Biochemist: The starting design is a 65-residue minibinder against a fibronectin-binding protein from Exiguobacterium.

Target: MDAFLLPYQYNFIRNQVDLLQHQFAAVHDPDVRDAVRYSAAEKIFDLLPVLTPEQEALLTKMRDAESEQDLLAYLAHVEPFVQPFPSISESRIRQLFKKTKKLHIPPLHSFEWAQTTFLSWNDTGNRKKYFVYPLDGEWIGVESTYLPSIQKGICAICHTYSDITLVTATTRRSAEQHQTIGHHMCIDSDACNHAVTNPDVIETFLARIQKK

Starting binder: DRYIKDLIQLFVEYFEFKFNVEKLLKGSKSEKDKKLLKKLRKIFKDFHKFLMEELRIYRERKAKQ

Predicted structure:
Amino acid sequence: MDAFLLPYQYNFIRNQVDLLQHQFAAVHDPDVRDAVRYSAAEKIFDLLPVLTPEQEALLTKMRDAESEQDLLAYLAHVEPFVQPFPSISESRIRQLFKKTKKLHIPPLHSFEWAQTTFLSWNDTGNRKKYFVYPLDGEWIGVESTYLPSIQKGICAICHTYSDITLVTATTRRSAEQHQTIGHHMCIDSDACNHAVTNPDVIETFLARIQKK
Amino acid sequence: DRYIKDLIQLFVEYFEFKFNVEKLLKGSKSEKDKKLLKKLRKIFKDFHKFLMEELRIYRERKAKQ
């Protein structure tokens, strides 16, 4: 069976398992436990497109879980079916950022591609945050600026309590019209990628910068 | 029959709300957030006891029928 899950979909599944572990610890009534298992499975299937019988059989096994160990085993069985972030070459990335004179791209092999929804890294010397994303089948690159003031708060992208800063970029719609947009985001993009369960905010942010 | 279905659904919704609220506030160093979380945990504990008692009463009633 080929990999069929996106990294943020796996993050969502992991969050449902974490919820079930807390629910199982809190209540032993079999009807309540059945209801929480079925609620979790329903949410997972709402997230996913049409599944093959094999894919459905894999994901449905959570309905049979009775213990923390069963839930952890379930996650371990699902994890291999996560699709990595699409391949992109260093030269292609440099083409996305033609106007950046000394673009310092981290070693691409250092990224955990199966846990990456959007490629992002910081240049701390310039306080720049770079994004690379395949929006509607086309590679886009966005250069943004982040503030030096880092604080604890809710990340707009992954919705977790983390170290965040204001990240801004400027749109350019015409020579006379532009605007700066921004979000408070995790300073650590790898942590954000590990937590994100919905790409809508990052996609909307990047699409707006790319001059719609 | 509708009572038990509604009660179980309330359990499901309560667990999800509690989990999300605790996840959101758990790591905060803000004294305001710590105080809020402490108050909410007390409310959650009482509500959980209420739901468990209602479930126990329902099951006792059904066992006598």

How does it sit?

Structural biologist: All the structures and outcomes here are computed predictions, untested by experiment. The binder's first helix makes most of the contacts. Its Ile8, Phe11, Val12 and Phe15 cover a largely hydrophobic patch around target Val27, Val32, Ala35 and Val36. Further along, its Glu16 pairs with target Lys43, and the following loop reaches target Tyr161. From the second helix, Arg59 forms salt bridges with target Asp29 and Asp31.

Biochemist: What happens with p.Ile8Leu, p.Phe11Trp and p.Phe19Tyr?

Structural biologist: Ile8 lies against target Asp31 and Val32, Phe11 against target Val32, and Phe19 against target Asp18, Leu19 and His22. The variant is predicted to bind better and becomes the parent sequence, on which further edits are made. The old contacts persist, while Trp11 also reaches target Val27 and Tyr19 hydrogen-bonds to target Asp18. The wider ring and added hydroxyl may both help, but no edit is isolated.

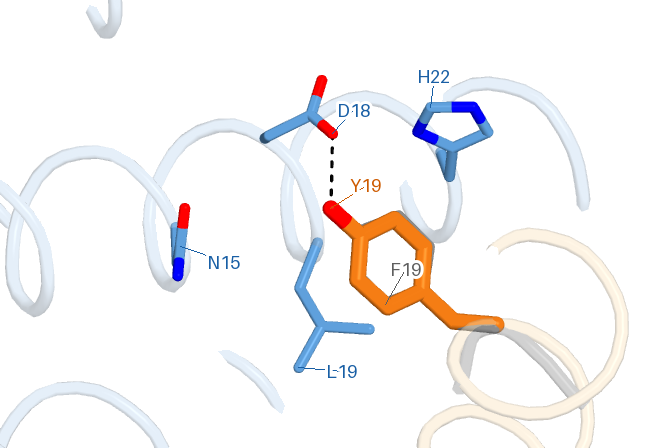
The p.Phe19Tyr edit, with the old side chain gray, the new one orange, and target Asn15, Asp18, Leu19 and His22 blue. Throughout, dashed lines are the polar contacts of just the one model drawn; the text counts only contacts that most of the models share.

Biochemist: And p.Trp11Ile, p.Val12Thr and p.Leu55Asn?

Structural biologist: Trp11 covers target Val27 and Val32, Val12 meets target Ala35, Val36 and Ser39, and Leu55 touches target Asp29. This combination is predicted to bind far worse. No reliable binding arrangement emerges, so I can only infer that a smaller side chain and added polarity suit the hydrophobic patch poorly.

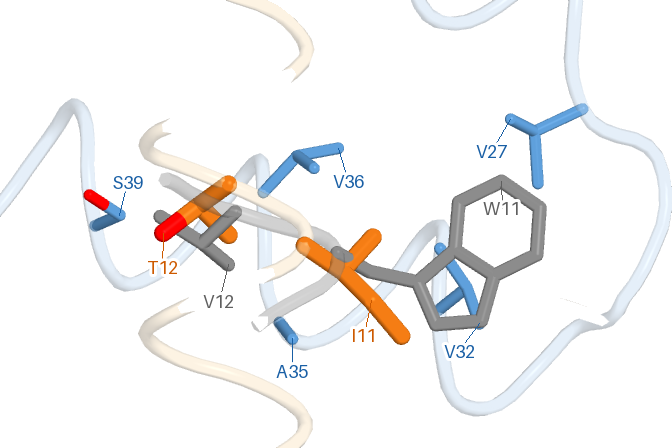
Edits p.Val12Thr and p.Trp11Ile beside target Val27, Val32, Ala35, Val36 and Ser39.

Biochemist: What about p.Leu8Ser, p.Trp11Leu and p.Arg59Phe?

Structural biologist: Leu8 and Trp11 share target Val32, and Arg59 pairs with target Asp29 and Asp31. The result is predicted to bind far worse, and the binder cannot be placed with confidence. Giving up hydrophobic bulk and salt bridges together is a plausible cause.

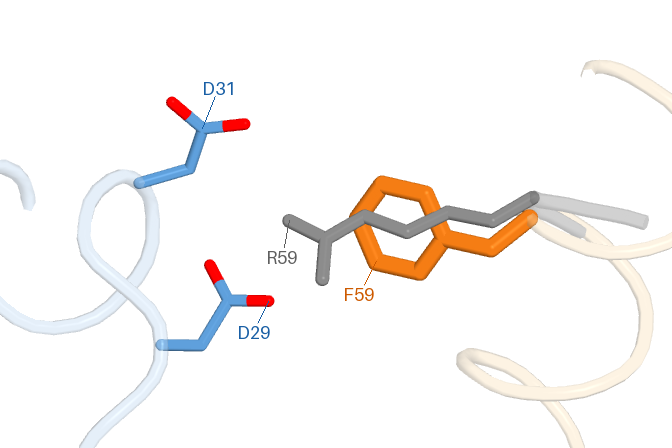
The p.Arg59Phe edit near target Asp29 and Asp31.

Biochemist: What does p.Ile4Phe do alone?

Structural biologist: Ile4 has no lasting contact with the target. With phenylalanine there, the design is predicted to bind better, and the edit joins the parent sequence. Phe4 rests against target Asp31, so the ring probably extends the interface to a surface that isoleucine misses.

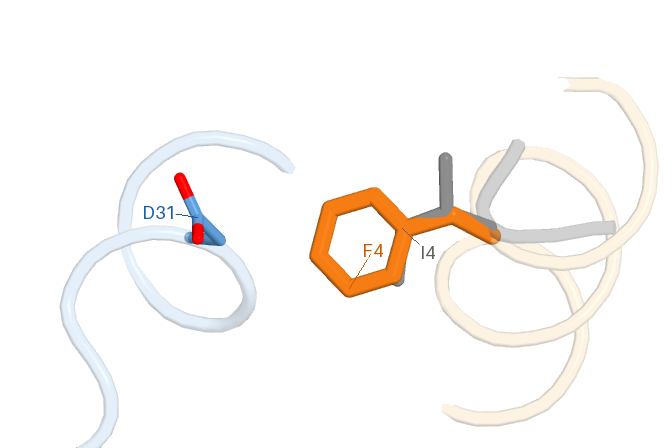
The p.Ile4Phe edit beside target Asp31.

Biochemist: How do p.Phe15Leu and p.Glu54Gln fare?

Structural biologist: Phe15 contacts target Gln23, Ala26, Val27 and Val36, while Glu54 has no steady partner on the target. This pair is predicted to bind far better, and both edits carry forward. Leu15 keeps only target Gln23 and Val27, Gln54 stays off the interface, and Glu16 regains packing against target Leu19. Binder His48 and Leu55 lose their packing, so the contacts don't readily explain the gain. Leucine may fit more easily, or removing a negative charge may help.

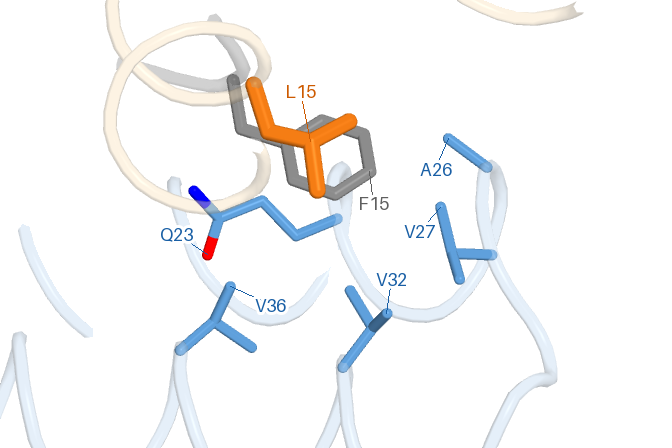
The p.Phe15Leu edit among target Gln23, Ala26, Val27, Val32 and Val36.

Biochemist: Suppose the edits are p.Leu24Gln, p.Lys29Glu and p.Asp46Lys?

Structural biologist: Leu24 grazes target Ile154 and Tyr161, while binder Lys29 and Asp46 make no consistent target contact. The variant is predicted to bind about as well, and the parent sequence stays. Gln24 loses its light contacts, and Glu29 just brushes target Tyr161. These positions seem too peripheral for even charge reversals to matter much.

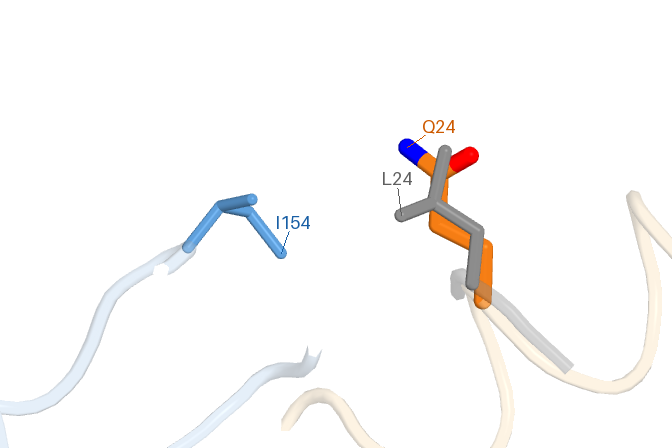
The p.Leu24Gln edit near target Ile154.

Biochemist: And p.Leu8Tyr with p.Leu15Asn?

Structural biologist: Leu8 sits on target Asp31 and Val32, and Leu15 on target Gln23 and Val27. Replacing both gives a design predicted to bind far worse, with no dependable model of the complex. Tyrosine could be too bulky at position 8, or asparagine too polar beside target Val27.

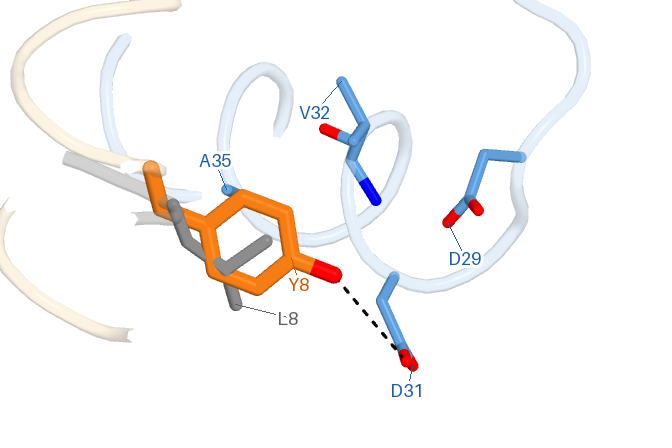
The p.Leu8Tyr edit with target Asp29, Asp31, Val32 and Ala35.

Biochemist: What follows from p.Trp11Tyr, p.Glu16Asp and p.Gly27Lys?

Structural biologist: Trp11 spans target Val27 and Val32, Glu16 meets target Leu19 and Lys43, and Gly27 skims target Tyr161. This variant is predicted to bind worse. Tyr11 no longer reaches target Val27. Asp16 keeps the salt bridge but trades target Leu19 for a hydrogen bond to target Gln23, and Lys27 leans on target Tyr161. I suspect the reduced coverage at position 11, though the other edits may contribute.

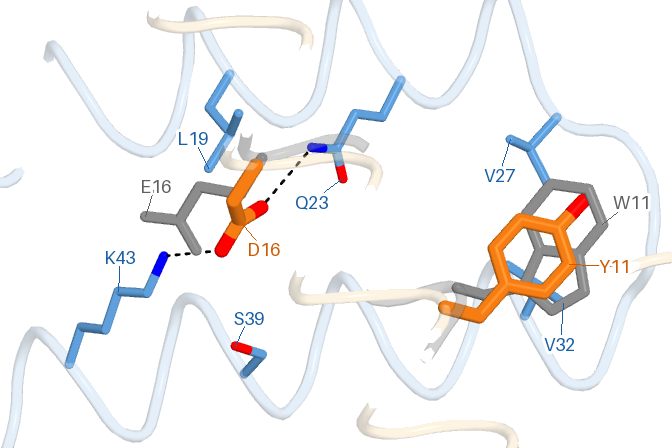
Edits p.Glu16Asp and p.Trp11Tyr with target Leu19, Gln23, Val27, Val32 and Lys43.

Biochemist: What about p.Arg59Tyr by itself?

Structural biologist: Arg59 holds salt bridges to target Asp29 and Asp31. The tyrosine version is predicted to bind much the same and is not carried forward. Tyr59 hydrogen-bonds to both aspartates, and both it and Leu55 rest against target Asp29. Hydrogen bonds plus packing can apparently stand in for the positive charge.

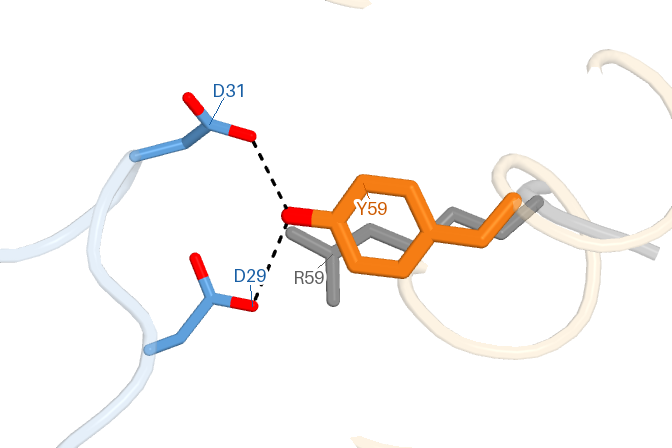
The p.Arg59Tyr edit beside target Asp29 and Asp31.

Biochemist: How about p.Leu8Phe with p.Glu16Ser?

Structural biologist: Leu8 contacts target Asp31 and Val32, while Glu16 lies along target Leu19 and pairs with target Lys43. The edited design is predicted to bind far worse. Phe8 keeps leucine's partners, but Ser16 makes only glancing contacts and no salt bridge. Phe4 also loses target Asp31, although Leu55 gains packing on target Asp29. The missing charge pair is a likely cost, and the larger ring may disturb Phe4, one helical turn away.

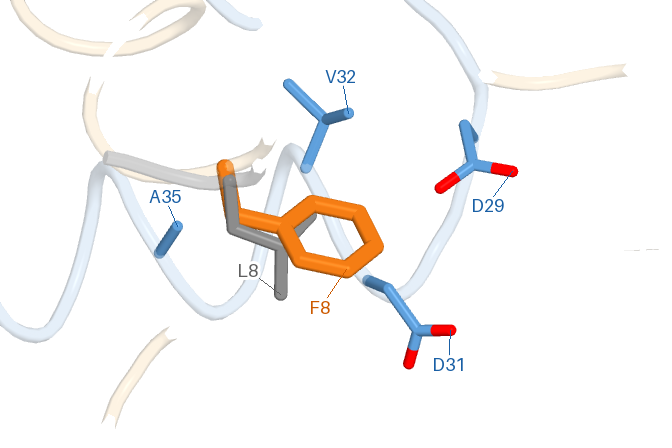
The p.Leu8Phe edit among target Asp29, Asp31, Val32 and Ala35.

Biochemist: And p.Val12Gly with p.Leu55Phe?

Structural biologist: Val12 nestles against target Ala35 and Val36, while Leu55 only brushes target Asp29 and Val32. This pair is predicted to bind worse. Phe55 settles onto both those residues and Leu8 gains target Ala35, but Gly12 scarcely reaches target Gln23 and Val36. Glycine has no side chain to pack and tends to destabilize helices, which may outweigh the gains.

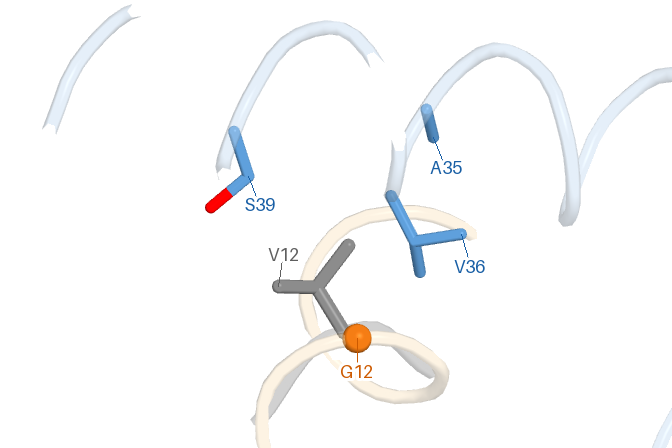
The p.Val12Gly edit near target Ala35, Val36 and Ser39.

Biochemist: What comes of p.Phe4Thr, p.Leu24Ile and p.Arg59Val?

Structural biologist: Phe4 rests on target Asp31, Leu24 grazes target Ile154 and Tyr161, and Arg59 bridges target Asp29 and Asp31. The combination is predicted to bind worse. Thr4 loses contact, Ile24 just skims target Tyr161, and Val59 cannot form salt bridges. Leu55 packs more closely and binder Tyr58 hydrogen-bonds to target Asp31, but that seemingly fails to offset the losses around the aspartates.

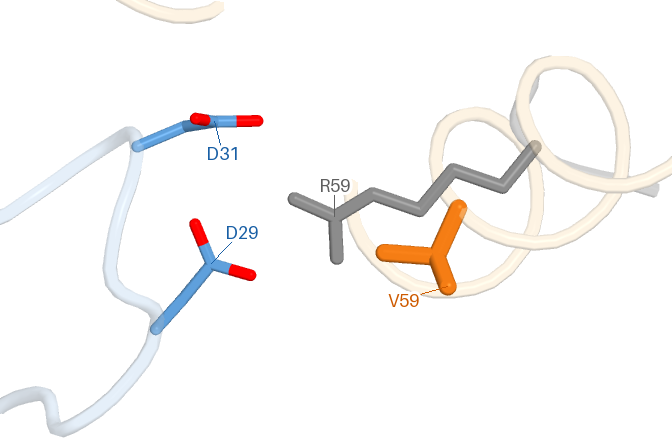
The p.Arg59Val edit with target Asp29 and Asp31.

Biochemist: How do p.Glu16Asp and p.Ser28Ala do together?

Structural biologist: Glu16 engages target Leu19 and Lys43, and Ser28 touches target Tyr161. The variant is predicted to bind about as well as the parent sequence, which is retained. Asp16 again keeps the salt bridge and hydrogen-bonds to target Gln23, while Ala28 has no steady contact. This suggests that charge matters more than length at position 16, and that the loop contact adds little.

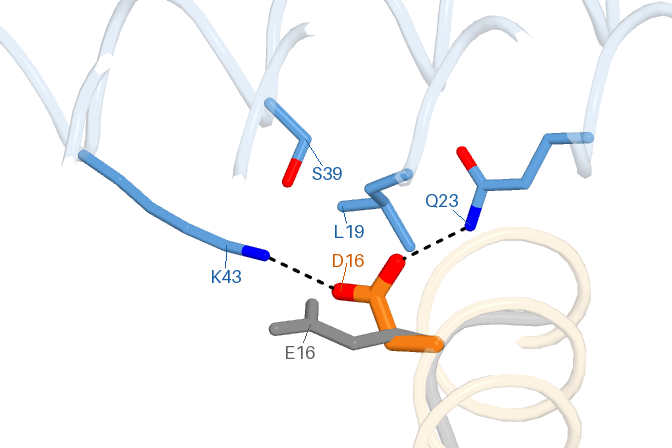
The p.Glu16Asp edit among target Leu19, Gln23, Ser39 and Lys43.

Biochemist: What does p.Phe4His do?

Structural biologist: Phe4 lies against target Asp31. With histidine, the design is predicted to bind similarly, and phenylalanine stays. His4 touches that aspartate only lightly, so contact alone doesn't explain the result. Perhaps either flat ring serves at this edge.

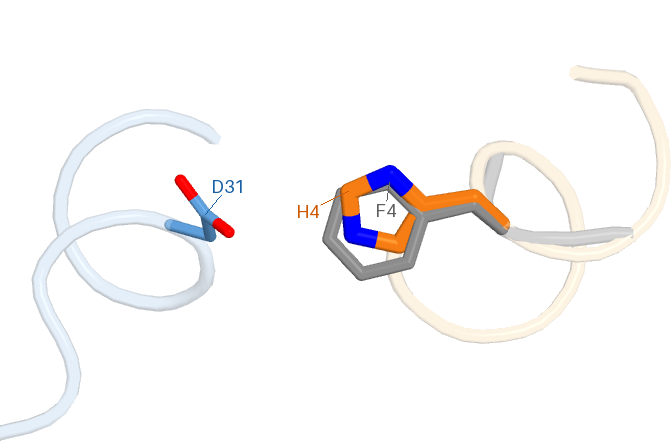
The p.Phe4His edit beside target Asp31.

Biochemist: And p.Leu15Ile with p.Ser28Ala?

Structural biologist: Leu15 meets target Gln23 and Val27, and Ser28 meets target Tyr161. This variant is predicted to bind worse. Ile15 exchanges target Val27 for Val36, Trp11 also loses target Val27, and Ala28 leaves the interface, though Glu16 gains a hydrogen bond to target Ser39. Since p.Ser28Ala is tolerated alongside p.Glu16Asp, isoleucine is the likelier cause, perhaps because branching nearer the backbone redirects the packing.

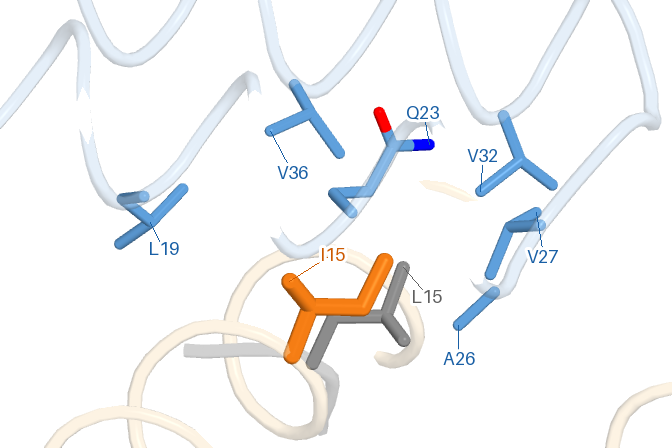
The p.Leu15Ile edit among target Leu19, Gln23, Ala26, Val27, Val32 and Val36.

Biochemist: Which design is best overall?

Structural biologist: The one carrying p.Ile4Phe, p.Ile8Leu, p.Phe11Trp, p.Phe15Leu, p.Phe19Tyr and p.Glu54Gln. It is predicted to bind far better than the starting design, with a confidently modelled interface.

Final binder: DRYFKDLLQLWVEYLEFKYNVEKLLKGSKSEKDKKLLKKLRKIFKDFHKFLMEQLRIYRERKAKQ

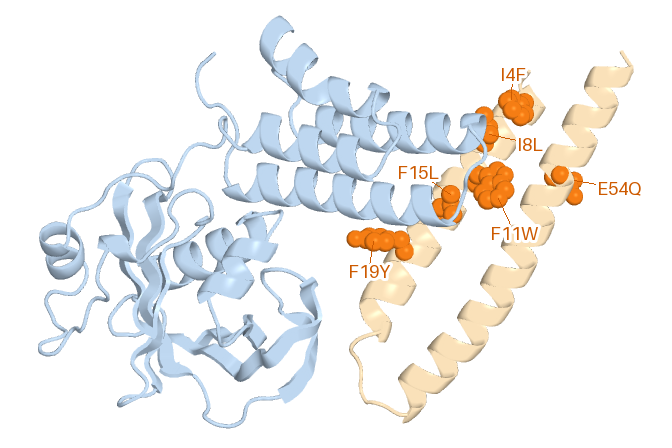
The whole final complex, with the target pale blue, the binder pale orange, and side chains that differ from the start as orange spheres.

Biochemist: So what does this target want from a binder?

Structural biologist: The predictions favor a helix that covers target Val27, Val32, Ala35 and Val36 with well-fitted hydrophobic side chains, here Leu8, Trp11, Val12 and Leu15. Shape appears to count for more than bulk, and covering target Val27 seems especially useful.

Around that core, they favor a ring at binder position 4, an acidic residue at 16 for target Lys43, and arginine or tyrosine at 59 to donate hydrogen bonds to target Asp29 and Asp31. Binder Tyr19 adds a hydrogen bond to target Asp18, though its separate worth is unknown, as is that of binder Gln54.

They disfavor shrinking Trp11, putting serine or an aromatic ring at 8, glycine or threonine at 12, or asparagine or isoleucine at 15, and dropping salt bridges without a polar replacement at the same position. These warnings come from combined edits, so each remains an inference.